Mutations in a minibinder designed against a bacterial STAS/SEC14 domain-containing protein

The starting design is a 65-residue minibinder that rests a loop and its third helix against a strand of the target, a bacterial STAS/SEC14 domain-containing protein.

Target sequence, possibly one domain of the protein: MGITYTFEQGFLWYRMSGHQNVEETRAGFEAAFQDPAFRPGLPVLIDARDTPGRRSASDLASLAAFFGAHRHVLGRRFALLISEKNPSPGKYSRVLVPQSDRYKVRFFVFYEPEAAIEWLTSPEATD

Starting design: MPRLSENERRVLRIISREQPGIEELARKLGMVQDSARAFLIKLRKKMAHSKYAPLLDRVIASPLA

Here is the predicted structure of the unmutated complex.
């Protein structure tokens, strides 16, 4: 199976290898939601380093909408982790990051897992 | 001064101490360069009346490519 997930301290690490279509990606998250270890409000590390990095802009936008619709289940911070070999890293950022405002979630794209984790687990500013 | 996350505070410390271009800042943040730029643009809006605004503007304006 090209999708695995683990529940870390303070975030969900969702790993993909090979290519998945939008429906396969959604199904993997839906399985994670049903796992007994799942807790609502987890920020998400979407680890796509072992994928070809060839998702269309339309597919990326569809996945952003899915994450926005589930922001109360998964939390509001989503880090996408890609390989430096990804052929279009700017496309991933330019499609995903503006969706943040539309869906009231935050997307940022990282090369380094430690940086993504630090962002996902850092305290938010409080009023 | 607006309320800032720890990640936002870290960015402000870096740009104040080192005054990097966007490419160097993205490397320090472990981020894709376009994503780092988007982060700075959002931070710049929060910091519109702050002494950090011109520093952020300089980094945002640095060459991409």
């Amino acid at each position: 199976m090209g999708i695995t997930y683990t529940f870390e301290q303070g975030f969900l690490w969702y790993r993909m290898s090979g290519h998945q279509n939008v429906e396969e990606t959604r199904a993997g998250f839906e399985a994670a939601f049903q796992d007994p270890a799942f807790r609502p409000g987890l920020p998400v590390l979407i680890d796509a380093r072992d994928t070809p990095g060839r998702r269309s802009a339309s597919d990326l936008a569809s996945l952003a909408a899915f994450f926005g619709a589930h922001r109360h289940v998964l939390g509001r911070r989503f880090a996408l982790l890609i390989s430096e070999k990804n052929p279009s890293p700017g496309k991933y950022s330019r499609v995903l990051v503006p969706q943040s405002d539309r869906y009231k979630v935050r997307f940022f794209v990282f090369y380094e897992p430690e940086a993504a984790i630090e962002w996902l687990t850092s305290p938010e500013a409080t009023d | 001064m607006p309320r800032l996350s720890e990640n936002e505070r870290r960015v402000l410390r870096i740009i104040s101490r080192e005054q990097p271009g966007i490419e160097e800042l993205a490397r320090k943040l472990g981020m894709v360069q376009d994503s780092a730029r988007a982060f700075l643009i959002k931070l710049r809006k929060k910091m519109a009346h702050s002494k950090y605004a011109p520093l952020l503007d300089r980094v945002i304006a640095s060459p991409l490519a």

In the binder's loop, Gly30 makes backbone-to-backbone hydrogen bonds with target Tyr111 and Glu112, and Met31 lies against target Phe108 and Phe110. Binder Val32 pairs its backbone with target Val109 and nestles among Ile82, Pro89, Val109 and Tyr111. In the binder's third helix, Asp34 forms a salt bridge with target Arg94, Ser35 contacts target Phe108 and Val109 and hydrogen-bonds to the latter's backbone, and Phe39 leans on Phe108. Throughout, residues numbered above 65 are the target's and the rest are the binder's.

All structures and outcomes here are computed predictions of the interface, and none was measured at the bench. Each candidate is made from and compared with the current lead, initially the starting design.

1. G30E+F39Y greatly reduces predicted binding. Glu30 touches target Glu112 and Ala115 and keeps the backbone bond to Tyr111, but loses the one to Glu112. Tyr39 meets Phe108 as phenylalanine did. Glycine adopts backbone shapes that other residues resist, so the loop may depend on it, although the tyrosine could also be responsible.

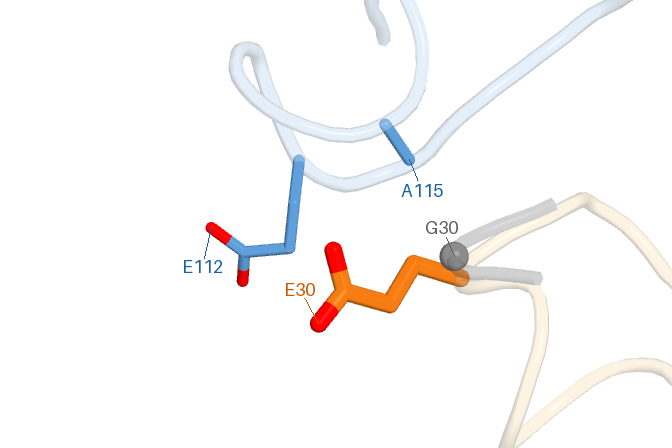
G30E beside target Glu112 and Ala115, with the old side chain in gray, the new one in orange and target residues in blue. These views use one predicted model apiece and draw its polar contacts as dashes; the description keeps to bonds found in a majority of the models.

2. With E6K+F39D, predicted binding is sharply reduced. Position 6, in the binder's first helix, merely trades a glancing contact with target Ser122 for one with Glu118. Asp39 still meets target Phe108, but a small charged group is a poor partner for an aromatic ring, which makes it the likelier cause.

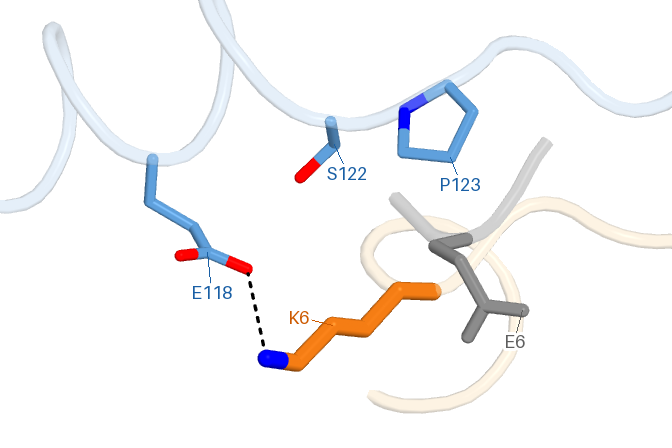
E6K near target Glu118, Ser122 and Pro123.

3. R3L+S35G leaves predicted binding much reduced. The binder can no longer be placed reliably, so its new contacts are unknown. Arg3, in the N-terminal loop, only grazes target Ala125 in the current lead, whereas Ser35 bonds to the Val109 backbone. Removing that hydroxyl is the more plausible source of the loss.

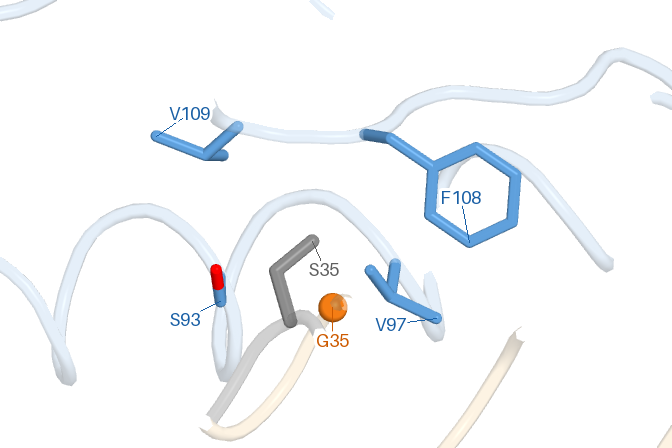
S35G with target Ser93, Val97, Phe108 and Val109.

4. For R3H+E6A, predicted binding is essentially unchanged. His3 rests more fully on target Ala125 than arginine did, and Ala6 lightly brushes Glu118 and Ser122. These peripheral contacts appear to matter little here, and neither mutation is kept.

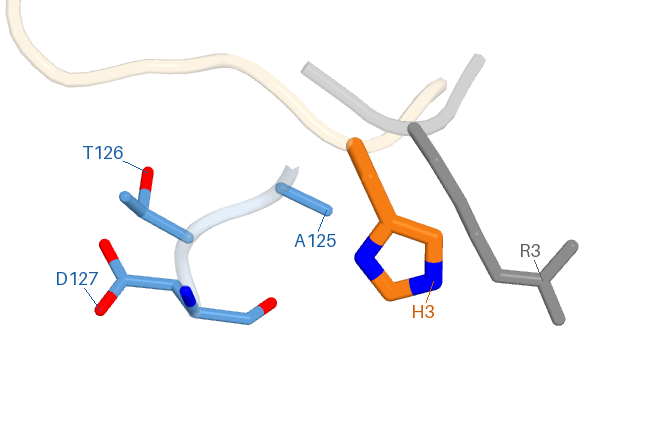
R3H beside target Ala125, Thr126 and Asp127.

5. The candidate N7D+S35W shows greatly reduced predicted binding. No dependable binding arrangement emerges. Asn7, in the first helix, has only faint contact with target Glu118 and Trp119 in the current lead. Tryptophan probably cannot fit where Ser35 meets the target strand, though placing Asp7 near the acidic Glu118 may add to the cost.

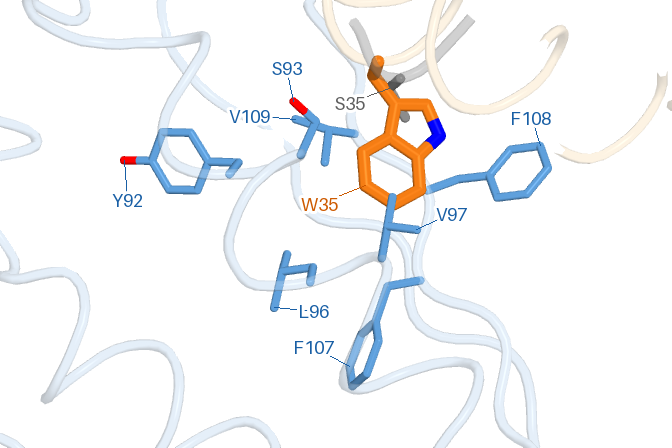
S35W among target Tyr92, Ser93, Leu96, Val97 and Phe107 to Val109.

6. D34H+S35Y strongly reduces predicted binding. The mutations remove both the carboxylate that pairs with target Arg94 and the small side chain that bonds to Val109, and the binder's position becomes uncertain. Lost charge pairing, added bulk or both could account for this.

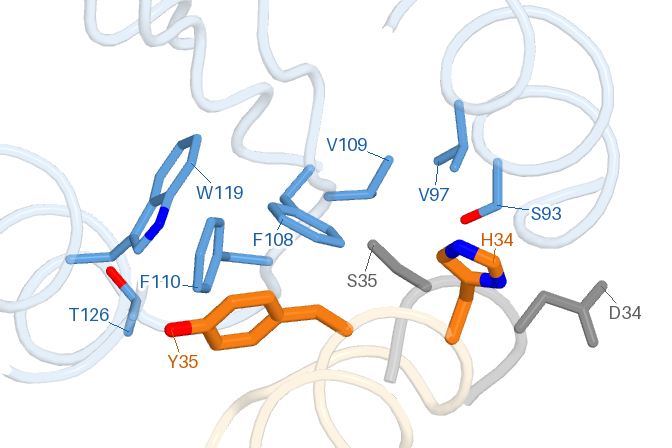
D34H+S35Y with target residues including Ser93, Val97, Phe108 and Val109.

7. With R3H+V32W, predicted binding is greatly reduced. His3 holds no consistent contact. Trp32 keeps the backbone bond to target Val109 but leaves Ile82 and reaches Gly90. The Asp34 salt bridge to Arg94 disappears, while binder Ser5 gains contact with Glu124. Since R3H is tolerated in candidate 4, the likely problem is a ring too large for the valine's site.

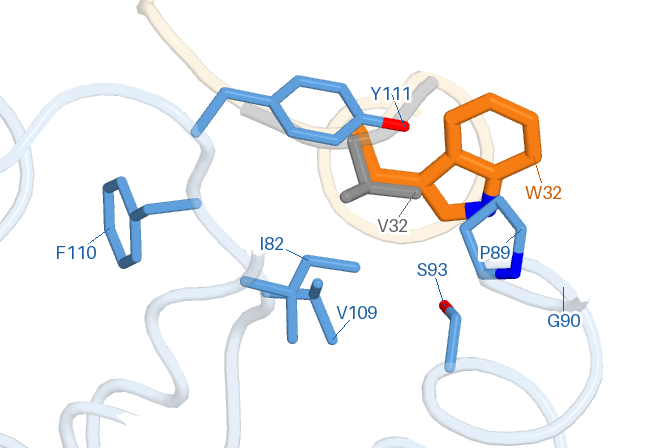
V32W among target Ile82, Pro89, Gly90, Val109 and Tyr111.

8. S35E+F39M reduces predicted binding by a wide margin. The modelled complex is too uncertain to give new contacts. Glutamate would bring length and charge into the serine's close approach to target Val109, and methionine would remove the aromatic partner of Phe108. The two effects cannot be separated.

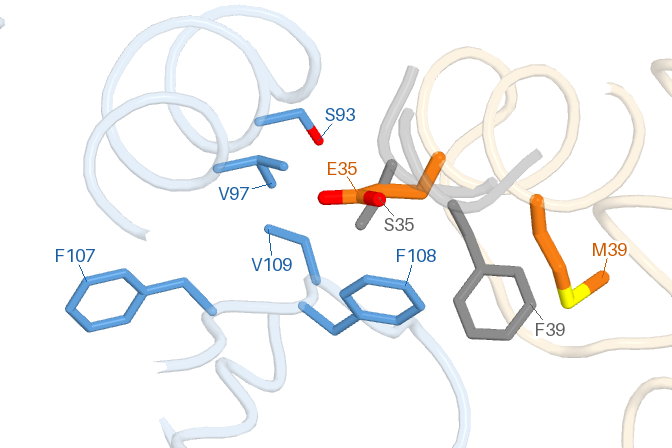
S35E+F39M with target Ser93, Val97 and Phe107 to Val109.

9. S5G+N7T improves predicted binding, and this candidate becomes the current lead. Gly5, in the N-terminal loop, skims target Pro123, Glu124 and Ala125, where serine reached only Pro123. Thr7 keeps a faint contact with Trp119 and drops the one with Glu118. Such light contacts do not explain the gain, and neither mutation can be credited alone.

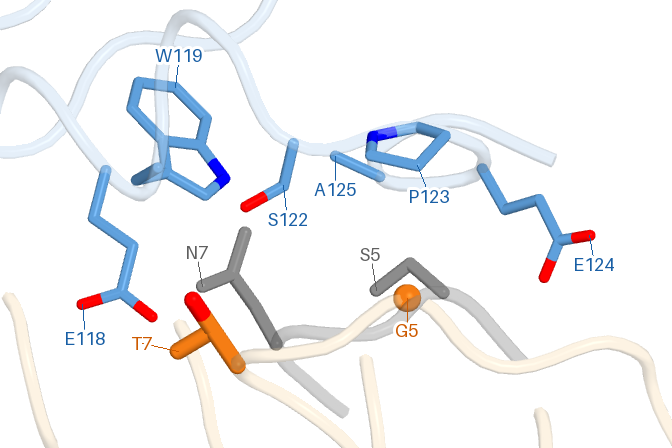
S5G+N7T near target Glu118, Trp119 and Ser122 to Ala125.

10. After G5T+K42Q, predicted binding is about the same. Thr5 still only grazes the target, around Arg77 and Ser122 to Glu124. In the third helix, Gln42 exchanges the lysine's salt bridge with target Asp101 for a hydrogen bond to Arg106 and stays against Phe108. One polar contact may be compensating for the other, and the current lead stands.

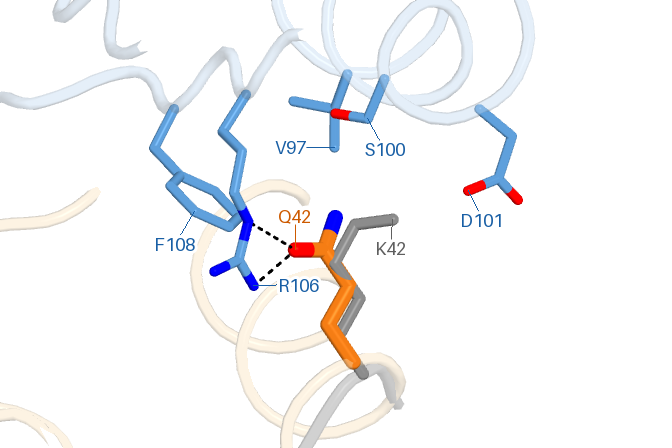
K42Q with target Val97, Asp101, Arg106 and Phe108.

11. With E6A+K42R, predicted binding is improved, and both mutations join S5G+N7T in the current lead. Ala6 lies against target Glu118 and bonds through its backbone to Ser122, which glutamate simply touched. Glu118 also gains a hydrogen bond from binder Thr7 and a salt bridge from Arg10. Arg42 gives up Asp101 and Phe108 to lie along target Arg106, despite their like charges. Removing an acid may let the first helix settle near Glu118, but E6A brings no gain in candidate 4, so any benefit seems to depend on the accompanying residues.

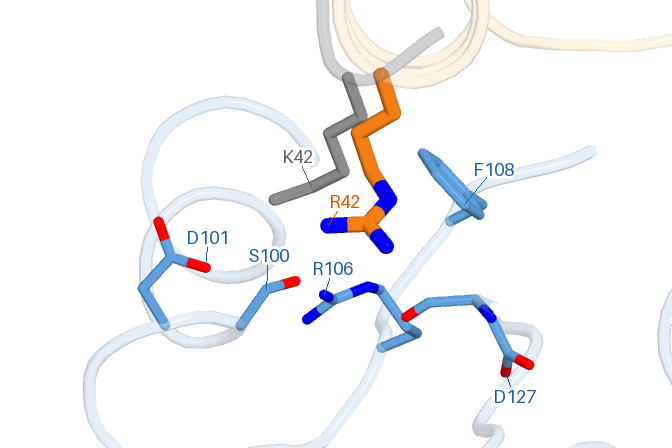
K42R with target Asp101, Arg106, Phe108 and Asp127.

12. R3K+D34E leaves predicted binding effectively unchanged and is not kept. Lys3 loses the contact with target Ala125, and the Ala6 bond to Ser122 also lapses. Glu34 preserves the salt bridge to Arg94 and additionally touches Gly90, suggesting that the charge matters more here than the side chain's length.

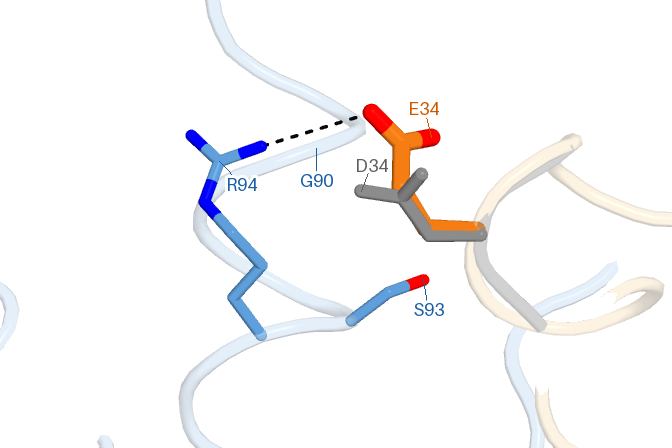
D34E beside target Gly90, Ser93 and Arg94.

13. R3K+E8Q makes no appreciable difference to predicted binding. Lys3 has a lighter contact with target Ala125 than arginine did, while Gln8, in the first helix, reaches Glu124 where glutamate had no regular partner. Small shifts along the target's C-terminal loop seem to count for little, and the current lead stays.

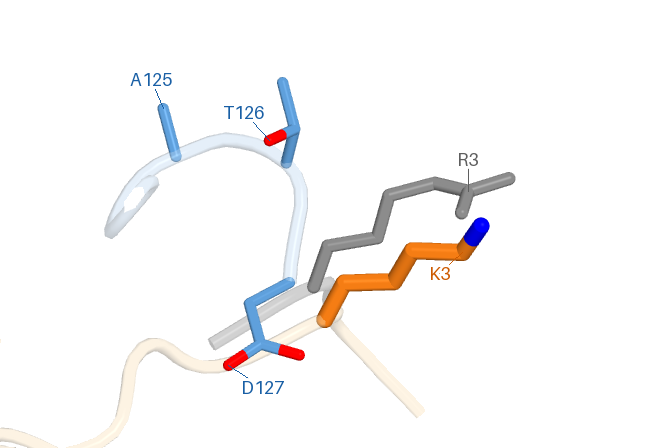
R3K near target Ala125, Thr126 and Asp127.

14. For A6K+V32K, predicted binding is sharply reduced. Lys6 stays against target Glu118 but loses the backbone bond to Ser122. Lys32 retains backbone pairing with Val109 yet loses Ile82, and the Asp34 salt bridge to Arg94 breaks. The same two losses accompany Trp32, which suggests that this largely nonpolar site prefers a compact hydrophobic residue. A cost from Lys6 cannot be excluded.

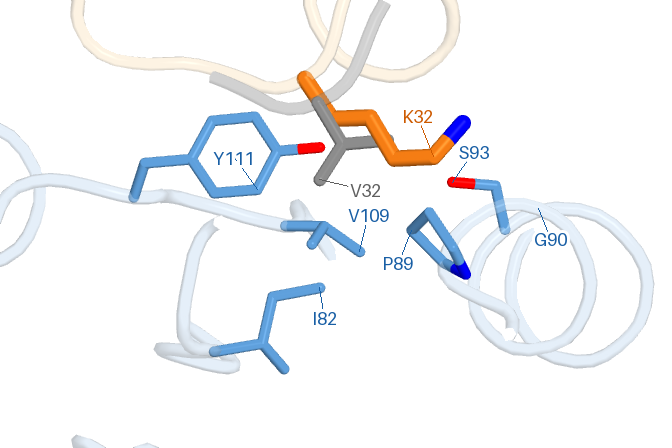
V32K among target Ile82, Pro89, Val109 and Tyr111.

15. G5Y+S35W greatly reduces predicted binding. In the current lead, Gly5 only brushes target Ser122 and Glu124, while Ser35 hydrogen-bonds to Ser93 as well as the Val109 backbone. The mutated binder finds no well-defined placement, as in every earlier candidate lacking Ser35, so crowding by the tryptophan is the likelier explanation.

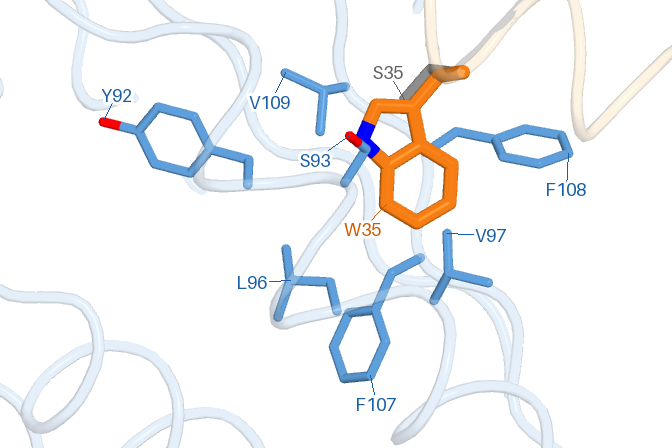
S35W with target Ser93, Leu96, Val97, Phe108 and Val109.

16. With T7Y+R42E, predicted binding is nearly unchanged, and the current lead is retained. Tyr7 swaps the hydrogen bond to target Glu118 for contact with Glu118 and Trp119, and Glu42 turns the like-charge contact with Arg106 into a salt bridge. The Ala6 backbone bond moves from Ser122 to Pro123, and Arg10 settles against Glu118. However, Gly30 loses its bond to Glu112 and Met31 its contact with Phe108, so gains and losses may cancel.

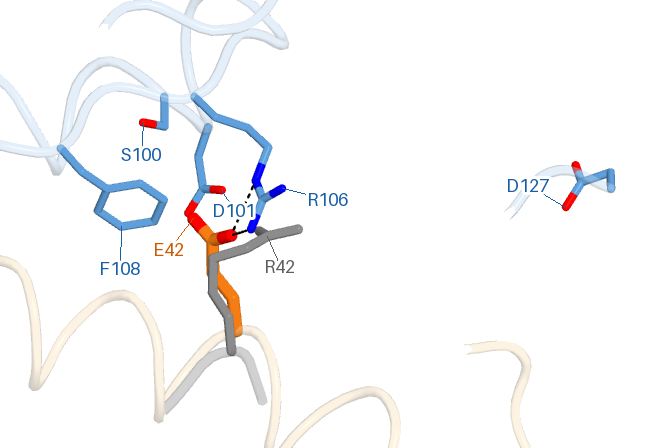
R42E with target Asp101, Arg106, Phe108 and Asp127.

17. A38S+R42H reduces predicted binding. Ser38, in the third helix, touches target Val97 as alanine did, and His42 stays against Arg106 and hydrogen-bonds to it. The Ala6 bond to Ser122 is lost. Position 42 accepts varied side chains in other candidates, so a polar hydroxyl beside the nonpolar Val97 is the more probable cause.

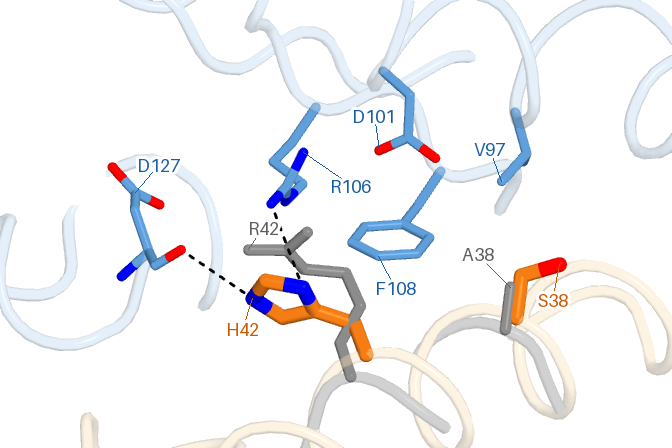
A38S+R42H with target Val97, Asp101, Arg106 and Phe108.

18. For E8Y+A38S, predicted binding is reduced. Tyr8 gains contact with target Asp127, and binder Phe39 with Trp119, but Ser38 only skims Val97 and Phe108 where alanine sat against Val97. The Ala6 bond to Ser122 is again lost, although candidates 12 and 16 lose it without evident cost. Two reductions sharing A38S implicate the serine without isolating it.

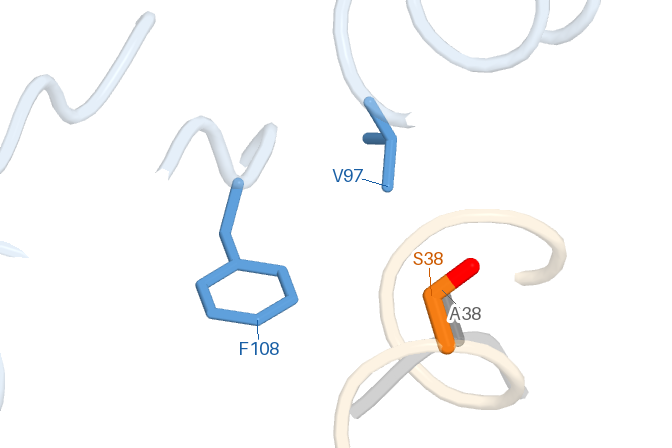
A38S beside target Val97 and Phe108.

The best design overall is candidate 11, which carries S5G+E6A+N7T+K42R. Its predicted binding is greatly improved over the starting design, and its interface is modelled with confidence.

Final design: MPRLGATERRVLRIISREQPGIEELARKLGMVQDSARAFLIRLRKKMAHSKYAPLLDRVIASPLA

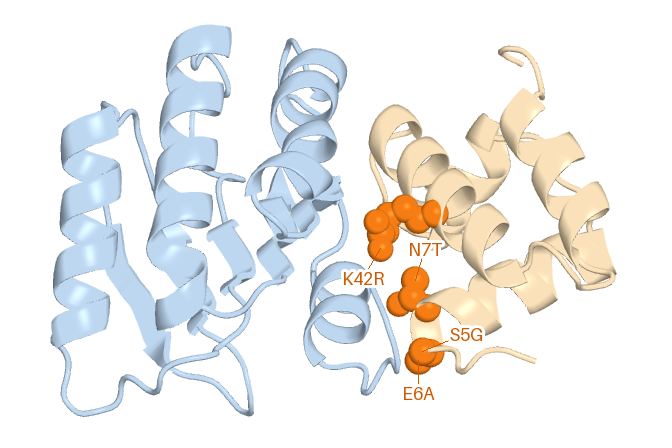
The final complex, with the target in pale blue, the binder in pale orange and side chains that differ from the start as orange spheres.

The predictions favor a binder whose loop pairs its backbone with target Val109, Tyr111 and Glu112, with glycine at position 30, methionine at 31 against Phe108 and Phe110, and a compact hydrophobic valine at 32 reaching Ile82. In the third helix they favor either acid at 34 for Arg94, a small hydrogen-bonding serine at 35 for Ser93 and Val109, alanine at 38 against Val97, and phenylalanine at 39 against Phe108. At the edge, Gly5, Ala6 and Thr7 accompany the gains, with Thr7 and Arg10 engaging target Glu118, while positions 3 and 42 accept several side chains. Because the mutations come in pairs, these single-position preferences are inferences. On that basis, the changes to avoid are replacing Ser35, adding bulk or charge at 32, placing a hydroxyl at 38 and, less certainly, replacing Gly30 or Phe39.